A binder at this site has to satisfy two kinds of chemistry at once. Phenylalanine, leucine, methionine and a pair of prolines offer a greasy surface, while a nearby arginine and aspartate carry opposite charges that are costly to bury without partners. The site belongs to a protein, or possibly one domain of it, encoded by uncultured bacterium extrachromosomal DNA RGI00267.

Target sequence: MTYNVYSIRDHLTGFLQPVVEQSDPVALRNFSLTINRYPKEQGHTLTTWRPSDFDFFRIGTFNTDTGELVAEQPPMLIASGLSVVDKEDSNG

Starting nanobody: EVQLVESGGGLVQAGESLRLSCAASGSDESFLMLGWYRQPPGKQREGVAAIYHDDYPQYAESVKGRFAISKANAKNTVYLQMNSLRPEDTAVYYCKVLDGRGEYWGQGTQVTVSS

Structure prediction before any mutation:
């Protein structure tokens, strides 16, 4: 089975620890949750958390049958952090 | 509609330089990414270089240190400076841009490097 490999790029520090997901929509949902929950879950940060400082990239593929890791060059920009920012939660 | 026009290709000797240009028109949105891809004879198209909306460049390993991507102040033109060209750089070079609606490709410009 082939998984996609993703990484959030912090404009200041570079690409963060990569993750694998089955598809771009699943990865994008998880990125969106990360952007919107990170300040709450990390409490106080040393730097201001700004969604516009982060971009979400697909950087390659990983095949679980063969172990092959293949880079996507250049990385594919899936979304900017700003494009996934929620407003405050609303209750229904 | 976004229209892309590549130029600057040609025939050169190994070790020489070329500068490719890609002029984009027809979009009223900022581009998230502008880049260059190439298709060598008889091979699949491969990535060469990209510059993202935060002016961050990325290069394929085979061209690092020899090629440089940049964009004009108007942000509608992307350039690829190709130095120390080798015969294996021979390909049709395509411009690609990405905006909020999708990706767009140019028709390509031929670069031929003879030994």
């Amino acid at each position: 089975m082939t998984y996609n490999v993703y990484s959030i790029r912090d404009h200041l520090t570079g690409f963060l620890q990569p993750v694998v997901e089955q598809s771009d929509p699943v990865a994008l949902r998880n990125f969106s949750l990360t952007i919107n929950r990170y300040p709450k879950e990390q409490g106080h940060t040393l730097t201001t958390w700004r969604p516009s400082d982060f971009d979400f990239f697909r950087i390659g593929t990983f095949n679980t049958d063969t172990g092959e890791l293949v880079a996507e060059q250049p990385p594919m920009l899936i979304a900017s952090g700003l494009s996934v920012v929620d407003k405050e939660d609303s209750n229904g | 509609e976004v229209q892309l026009v590549e130029s600057g290709g040609g025939l050169v000797q190994a070790g020489e330089s070329l500068r490719l240009s890609c002029a984009a028109s027809g979009s009223d949105e900022s581009f998230l990414m502008l880049g260059w891809y190439r298709q060598p004879p008889g091979k699949q198209r491969e990535g060469v270089a990209a510059i993202y909306h935060d002016d961050y460049p990325q290069y394929a390993e085979s061209v690092k240190g020899r090629f440089a991507i940049s964009k004009a102040n108007a942000k509608n033109t992307v350039y690829l400076q190709m130095n120390s060209l080798r015969p294996e750089d021979t390909a049709v070079y395509y411009c690609k841009v990405l905006d909020g609606r999708g990706e767009y490709w140019g028709q390509g410009t031929q670069v031929t490097v003879s030994s």

Nothing here is measured: all structures and binding outcomes are computed. Residues are numbered sequentially along each chain, not by an antibody scheme. Each candidate is built from, and compared with, the best design so far, called the reference.

## Candidate 1: M33Q, Y56L

The binder's Met33, in CDR1, has no steady target contact, while Tyr56, in CDR2, lies against target Arg9 and Phe15. Following both replacements, predicted affinity increases, and this candidate becomes the reference. Leu56 keeps only the Arg9 contact, but Gln33 hydrogen-bonds to the backbone of target Leu77. That new bond may explain the gain, although neither replacement is tested alone.

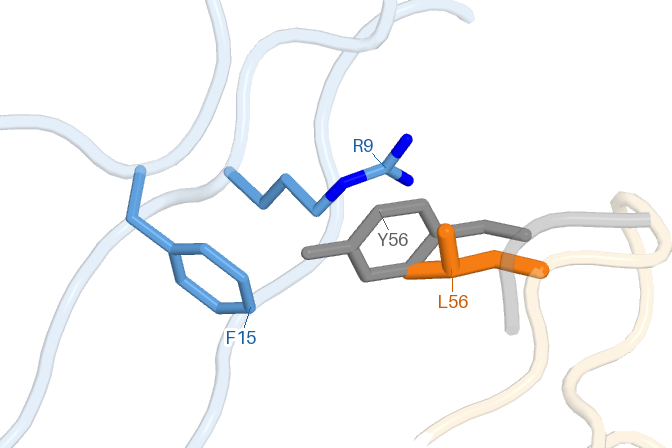
Y56L beside target Arg9 and Phe15, with the old side chain gray, the new one orange and target residues blue. Throughout, dashed lines are the polar contacts of just the one model drawn; a bond that most other predictions lack is treated as absent in the text.

## Candidate 2: H53Y, D54N

In CDR2, His53 hydrogen-bonds to target Asp55, and Asp54 forms a salt bridge with target Arg9 while touching His11. The predicted call is far worse, so the reference stands. The binder is no longer placed with confidence. Asparagine has roughly aspartate's shape without its charge, making the salt bridge a plausible casualty.

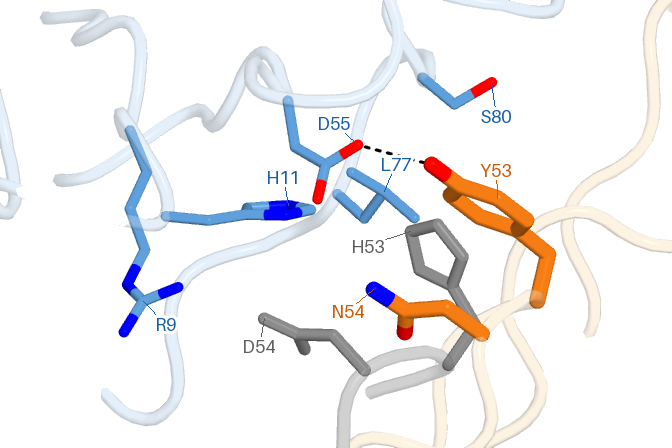
H53Y and D54N near target Arg9, His11 and Asp55.

## Candidate 3: A50E, L56M

These CDR2 replacements change Ala50, which rests on target Pro74, and Leu56, which rests on Arg9. For predicted binding, the pair is very harmful and is dropped. No reliable complex emerges, but glutamate probably brings unwelcome bulk and charge to a spot where a methyl group meets a proline ring.

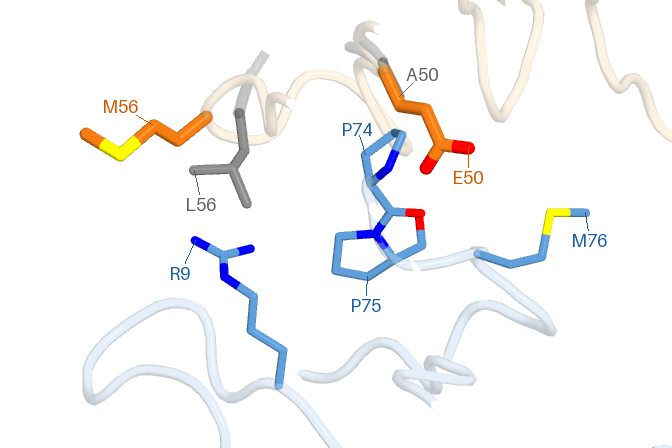
A50E and L56M overlaid on the reference pose, with target Arg9 and Pro74.

## Candidate 4: D54N, L56S

Binder Asp54 and Leu56 both engage target Arg9, one by charge and the other by packing. Replacing them seems to diminish predicted affinity sharply, and neither change is kept. The new contacts are uncertain. This is a second loss involving D54N, which adds to the suspicion that the charge matters.

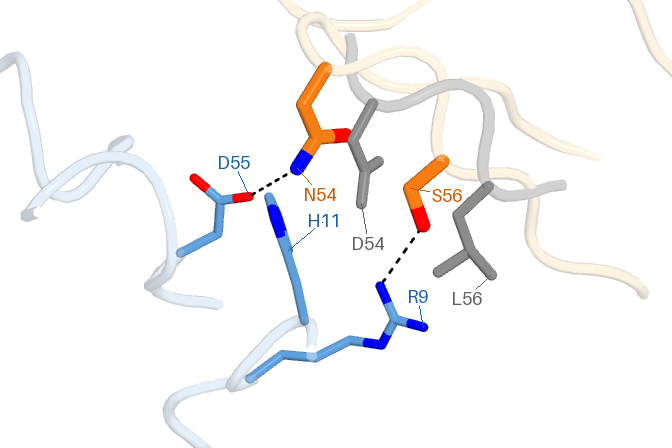
D54N and L56S beside target Arg9, His11 and Asp55.

## Candidate 5: Y52V, D54E, L98P

Tyr52, in CDR2, packs against target Phe57 and Leu77 and hydrogen-bonds to the Pro75 backbone. Binder Asp54 pairs with Arg9, and Leu98, in CDR3, grazes Leu77. Against the reference, modelled binding is judged far worse, with no dependable pose, and the candidate is discarded. Any of the three could contribute: valine lacks tyrosine's reach, glutamate moves the charge outward, and proline restricts the backbone.

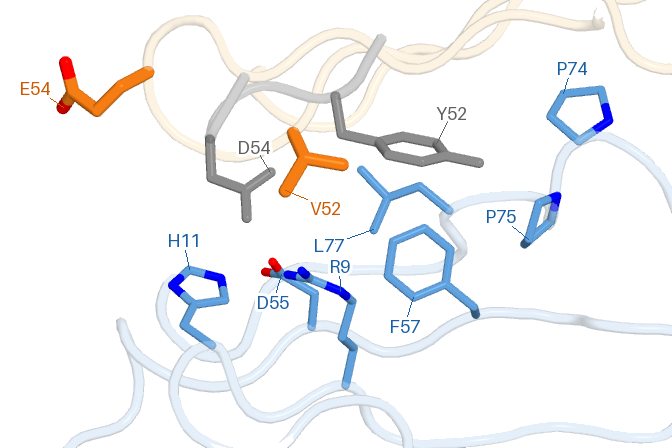
Y52V and D54E with target Arg9, Phe57, Pro75 and Leu77.

## Candidate 6: E29S, D54N, L56S

The two replacements facing target Arg9 return, joined by one at CDR1's Glu29, which has no steady target contact. The predicted outcome is a large loss, leaving the reference unchanged. The binder again lacks a trustworthy placement, so removing an acid outside the interface apparently cannot rescue the other two changes.

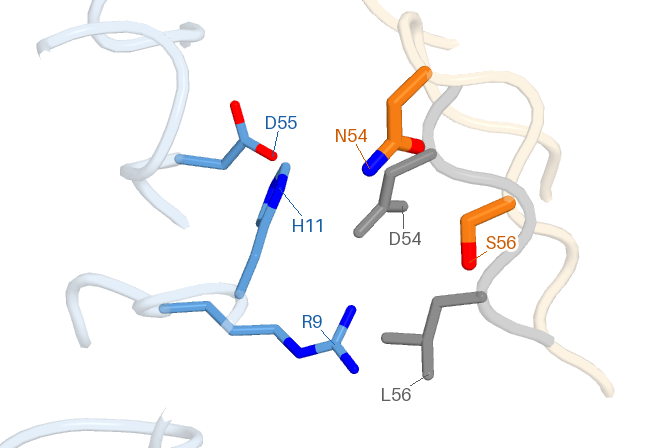
D54N and L56S in this candidate, with target Arg9, His11 and Asp55.

## Candidate 7: L32D, Y52W

Leu32, in CDR1, brushes target Leu77, which binder Tyr52 covers along with Phe57. Computed affinity decreases steeply, and the pair is rejected. With the pose unresolved, reasons are tentative: tryptophan is bulkier than tyrosine and lacks its hydroxyl, while aspartate puts a charge near a hydrophobic patch.

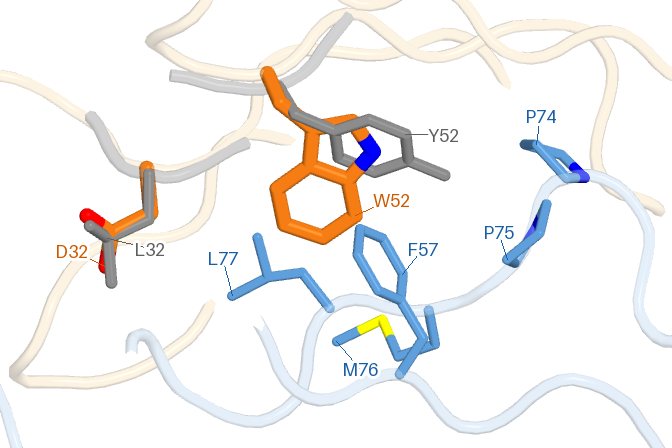
Y52W and L32D overlaid on the reference pose, with target Phe57, Pro75 and Leu77.

## Candidate 8: L56I, Y59R

Within CDR2, Leu56 leans on target Arg9, and Tyr59 lightly touches target Gln73 and Pro74. The prediction comes out far worse, so the reference holds. No convincing complex forms, and the modest original contacts do not explain so large a drop.

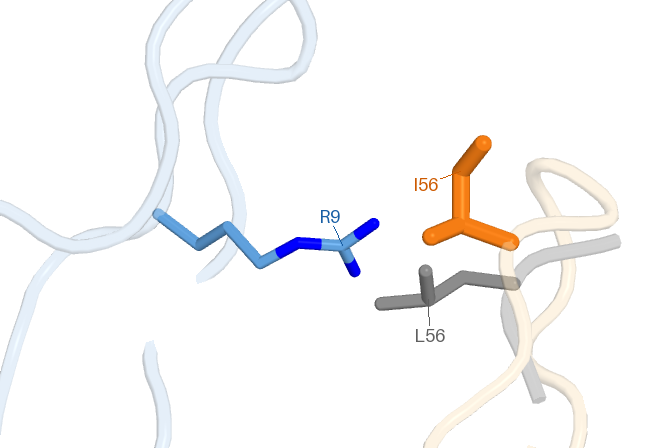
L56I next to target Arg9.

## Candidate 9: E29Y, L34M, L98D

Glu29 and Leu34, in CDR1, make no steady contact with the target, and CDR3's Leu98 only skims its Leu77. The combination is beneficial for predicted binding and becomes the reference. Tyr29 and Met34 still lack steady contacts, and Asp98 just reaches target Met76. Elsewhere, however, binder Leu32 now packs against Leu77, and Gln33 against both Met76 and Leu77. The benefit may therefore be indirect, from a better-seated CDR1, and cannot be assigned to one replacement.

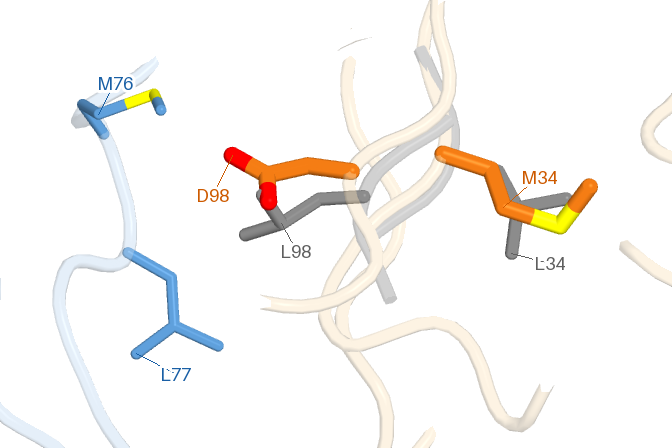
L98D and L34M with target Met76 and Leu77.

## Candidate 10: D54T, L56E, E103T

Binder Asp54 holds the salt bridge to target Arg9, Leu56 packs against that same arginine, and CDR3's Glu103 grazes target Met76. The replacements seem to weaken modelled affinity greatly and are set aside. Thr54 still touches target His11, Thr103 has no steady contact, and Glu56 takes over the salt bridge. Simply offering Arg9 an acid appears insufficient, perhaps because the position of the charge matters.

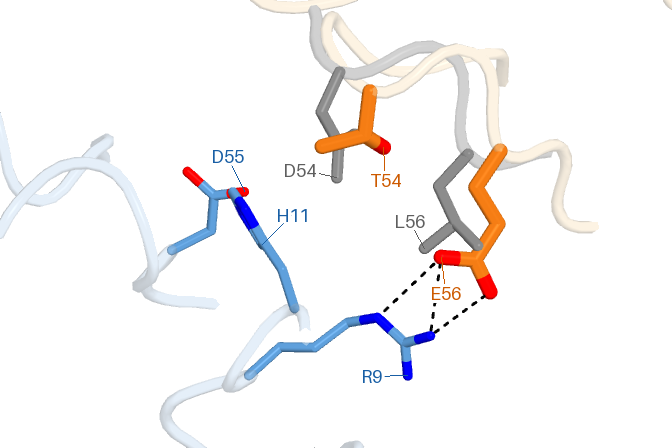
D54T and L56E near target Arg9, His11 and Asp55.

## Candidate 11: L32F, Y52I, H53N

Binder Leu32 and Tyr52 both press on target Leu77, while His53 bonds to target Asp55. This candidate's computed binding is judged far worse, and the reference stays. Its placement is uncertain, but losing two adjacent rings plausibly strips CDR2 of both packing surface and well-placed hydrogen bonds.

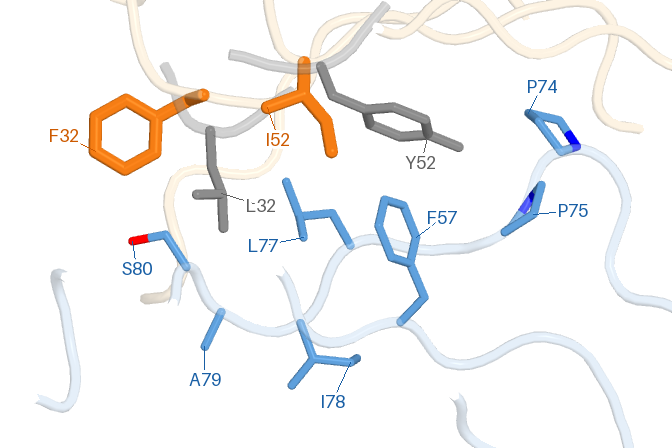
Y52I and L32F overlaid on the reference pose, with target Phe57, Pro75 and Leu77.

## Candidate 12: Q58A, K96R

Gln58, in CDR2, sits against target Pro75, and Lys96, in CDR3, scarcely reaches target Met76. The predicted outcome is a gain, and both replacements enter the reference. Ala58 only brushes Pro74 and Pro75, while Arg96 packs against Met76 as binder Gln33 gives up that contact. Arginine's long chain and flat tip may cover methionine better, though trimming position 58 could also help.

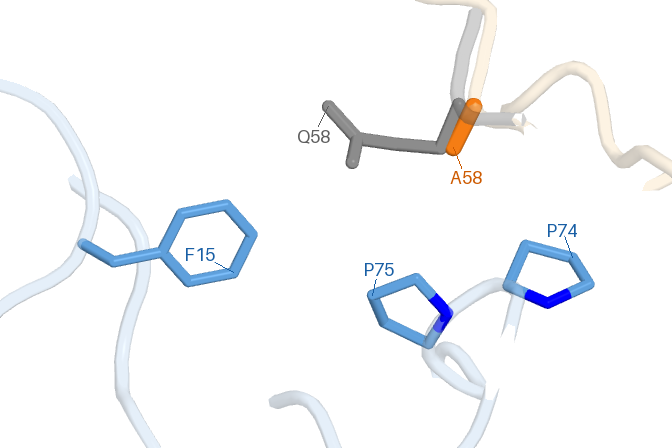
Q58A with target Phe15, Pro74 and Pro75.

## Candidate 13: Q33I, A50W

Binder Gln33 touches target Leu77 and bonds to its backbone, and Ala50 meets target Pro74. Predicted affinity decreases, so neither replacement is retained. Ile33 reaches target Phe57, and Trp50 spreads over Gln73, Pro74 and Pro75. The binder shifts, however, and its Tyr52 and His53 lose their hydrogen bonds. The large ring probably buys new packing by pushing established contacts out of register.

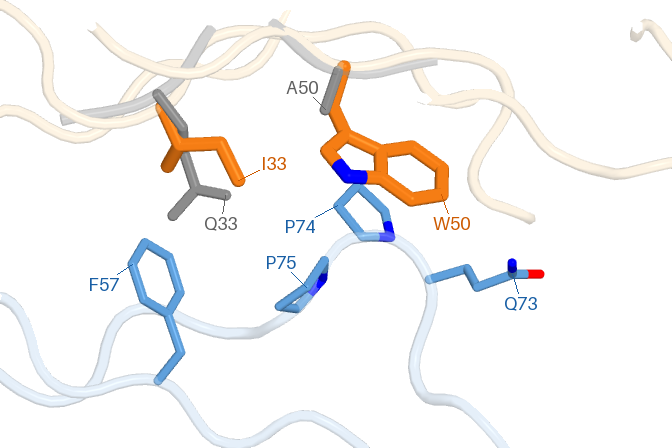
Q33I and A50W with target Phe57, Gln73, Pro74 and Pro75, the reference binder overlaid on the candidate's pose.

## Candidate 14: H53Y, L56S

Binder His53 bonds to target Asp55, and Leu56 lies along target Arg9. The computed call is no real difference, and the reference remains. Tyr53 keeps the Asp55 bond and adds contacts with target Leu77 and Ser80, while Ser56 hydrogen-bonds to Arg9. Both replacements appear in earlier candidates with D54N, so their tolerance here points to D54N as the likely cause of those losses, although the reference has since changed.

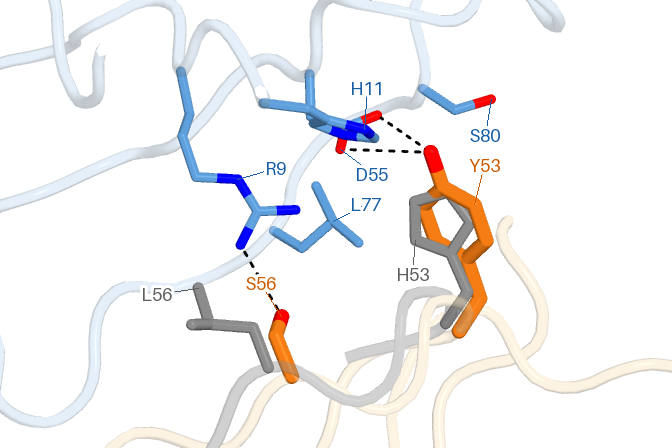
H53Y and L56S with target Arg9, Asp55, Leu77 and Ser80.

## Candidate 15: L32V, Y52I

Binder Leu32 now only skims target Leu77, Ala79 and Ser80, while Tyr52 retains its hold on Phe57, Leu77 and the Pro75 backbone. The pair is harmful to predicted binding and is not kept. Val32 packs against Leu77, and Ile52 against Arg9 and Phe57. The tyrosine's backbone bond disappears, as does one between framework Glu61 and target Gln73. New hydrogen bonds from binder Gln33 and His53 apparently fail to compensate.

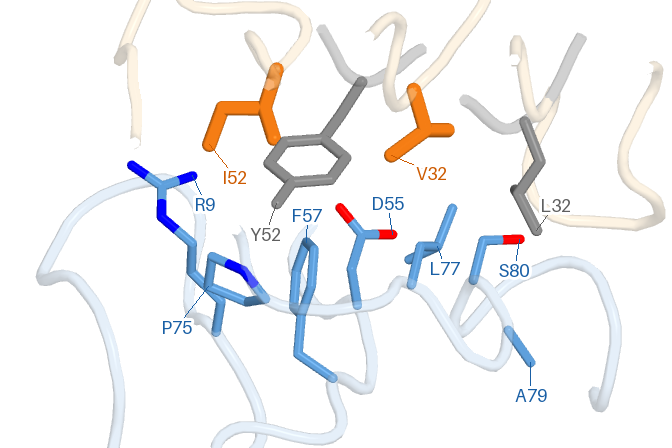
Y52I and L32V with target Arg9, Phe57, Pro75 and Leu77.

## Candidate 16: Y52W, Y59K

Of these CDR2 tyrosines, Tyr52 covers target Phe57 and Leu77, while Tyr59 grazes Gln73 and Pro74. Replacing both seems to cut expected affinity severely, and the reference is retained. No pose is credible. A second loss with Trp52 suggests that a larger aromatic is no substitute, though Lys59 may share the blame.

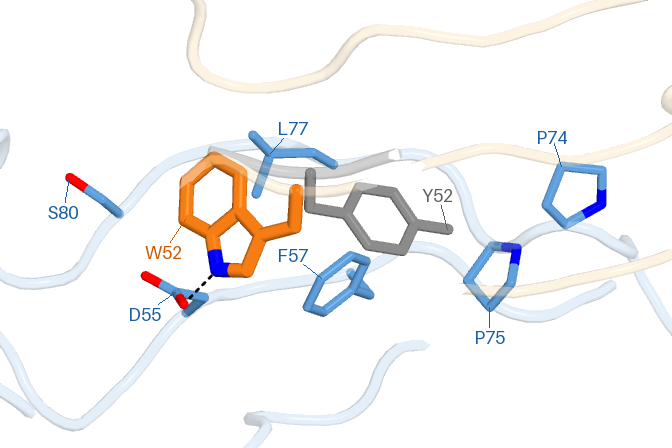
Y52W among target Phe57, Pro75 and Leu77.

## Candidate 17: L32N, A58P, Y59E

All three binder residues make only glancing contacts, Leu32 around target Leu77, and Ala58 and Tyr59 around target Pro74. Modelled binding is judged far worse, and the candidate is dropped. Asn32 packs against Leu77, and Pro58 against target Gln73, which Glu59 brushes. The pose shifts, pulling binder Tyr52 off Leu77 and the Pro75 backbone. These peripheral residues may help position the central ones.

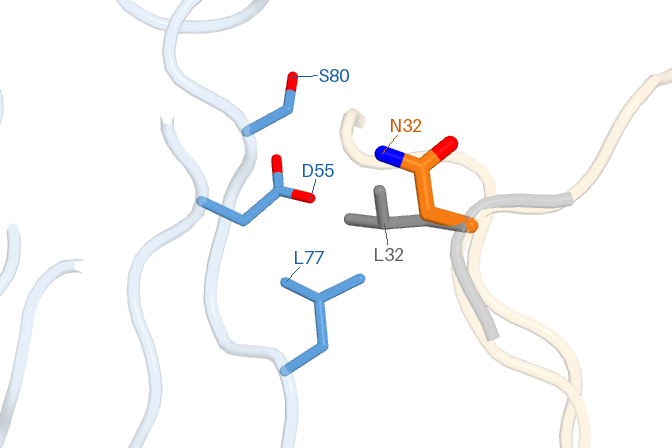
L32N with target Asp55, Leu77 and Ser80, the reference binder overlaid on the candidate's pose.

## Candidate 18: A50M, Y52F, A58V

Binder Ala50 rests on target Pro74, Tyr52 bonds to the Pro75 backbone, and Ala58 skims both prolines. The predicted outcome is a heavy loss, with no reliable placement, so the reference stands. Phenylalanine lacks the hydroxyl for that hydrogen bond, and the two enlarged side chains may crowd the prolines.

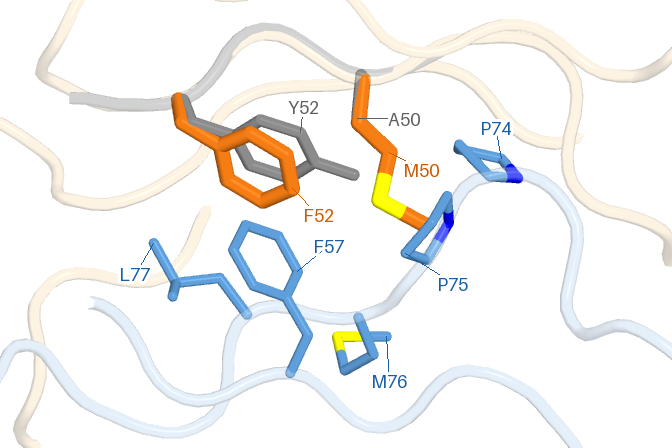
Y52F and A50M overlaid on the reference pose, with target Phe57, Pro74 and Pro75.

## Candidate 19: A50Y, D54G, R96Q

Binder Ala50, Asp54 and Arg96 engage target Pro74, Arg9 and Met76, respectively. Predicted affinity decreases drastically, and the replacements are rejected. The new contacts cannot be read with confidence, but the candidate combines two suspected liabilities: bulk at position 50 and no charge at position 54.

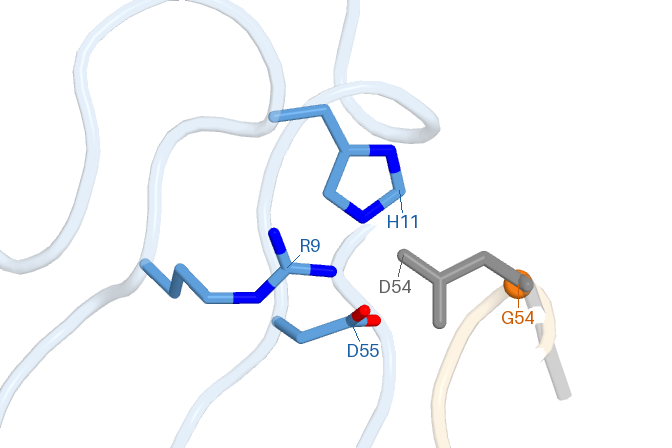
D54G overlaid on the reference pose, with target Arg9, His11 and Asp55.

## What the predictions favor

The best design is candidate 12, carrying E29Y, M33Q, L34M, Y56L, Q58A, K96R and L98D. It is predicted to bind far better than the starting nanobody, with moderate confidence in its interface.

Final sequence: EVQLVESGGGLVQAGESLRLSCAASGSDYSFLQMGWYRQPPGKQREGVAAIYHDDLPAYAESVKGRFAISKANAKNTVYLQMNSLRPEDTAVYYCRVDDGRGEYWGQGTQVTVSS

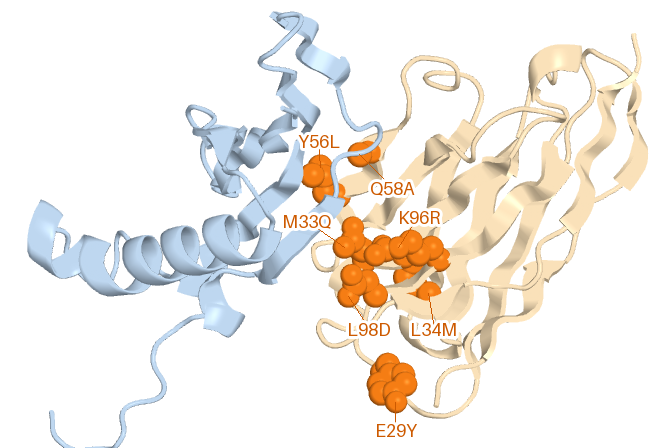
The final complex, with the target pale blue, the binder pale orange and side chains that differ from the start as orange spheres.

The predictions favor an interface built around the binder's CDR2. Position 52 suits tyrosine, whose ring covers target Phe57 and Leu77 while its hydroxyl can reach the Pro75 backbone. Position 54 suits aspartate opposite target Arg9, and position 50 a small side chain against Pro74. There is more freedom at 53, where histidine or tyrosine bonds to target Asp55, and at 56, where leucine or serine engages Arg9.

Around this core, the favored binder has Gln33 bonding to the backbone of target Leu77, Arg96 lying on Met76, and a backbone hydrogen bond from Glu61 to Gln73. Because replacements always come in groups, each preference is an inference. The recurring patterns argue against enlarging the binder's Ala50, replacing Tyr52, removing or relocating the charge of Asp54, and putting a charged residue in place of Tyr59.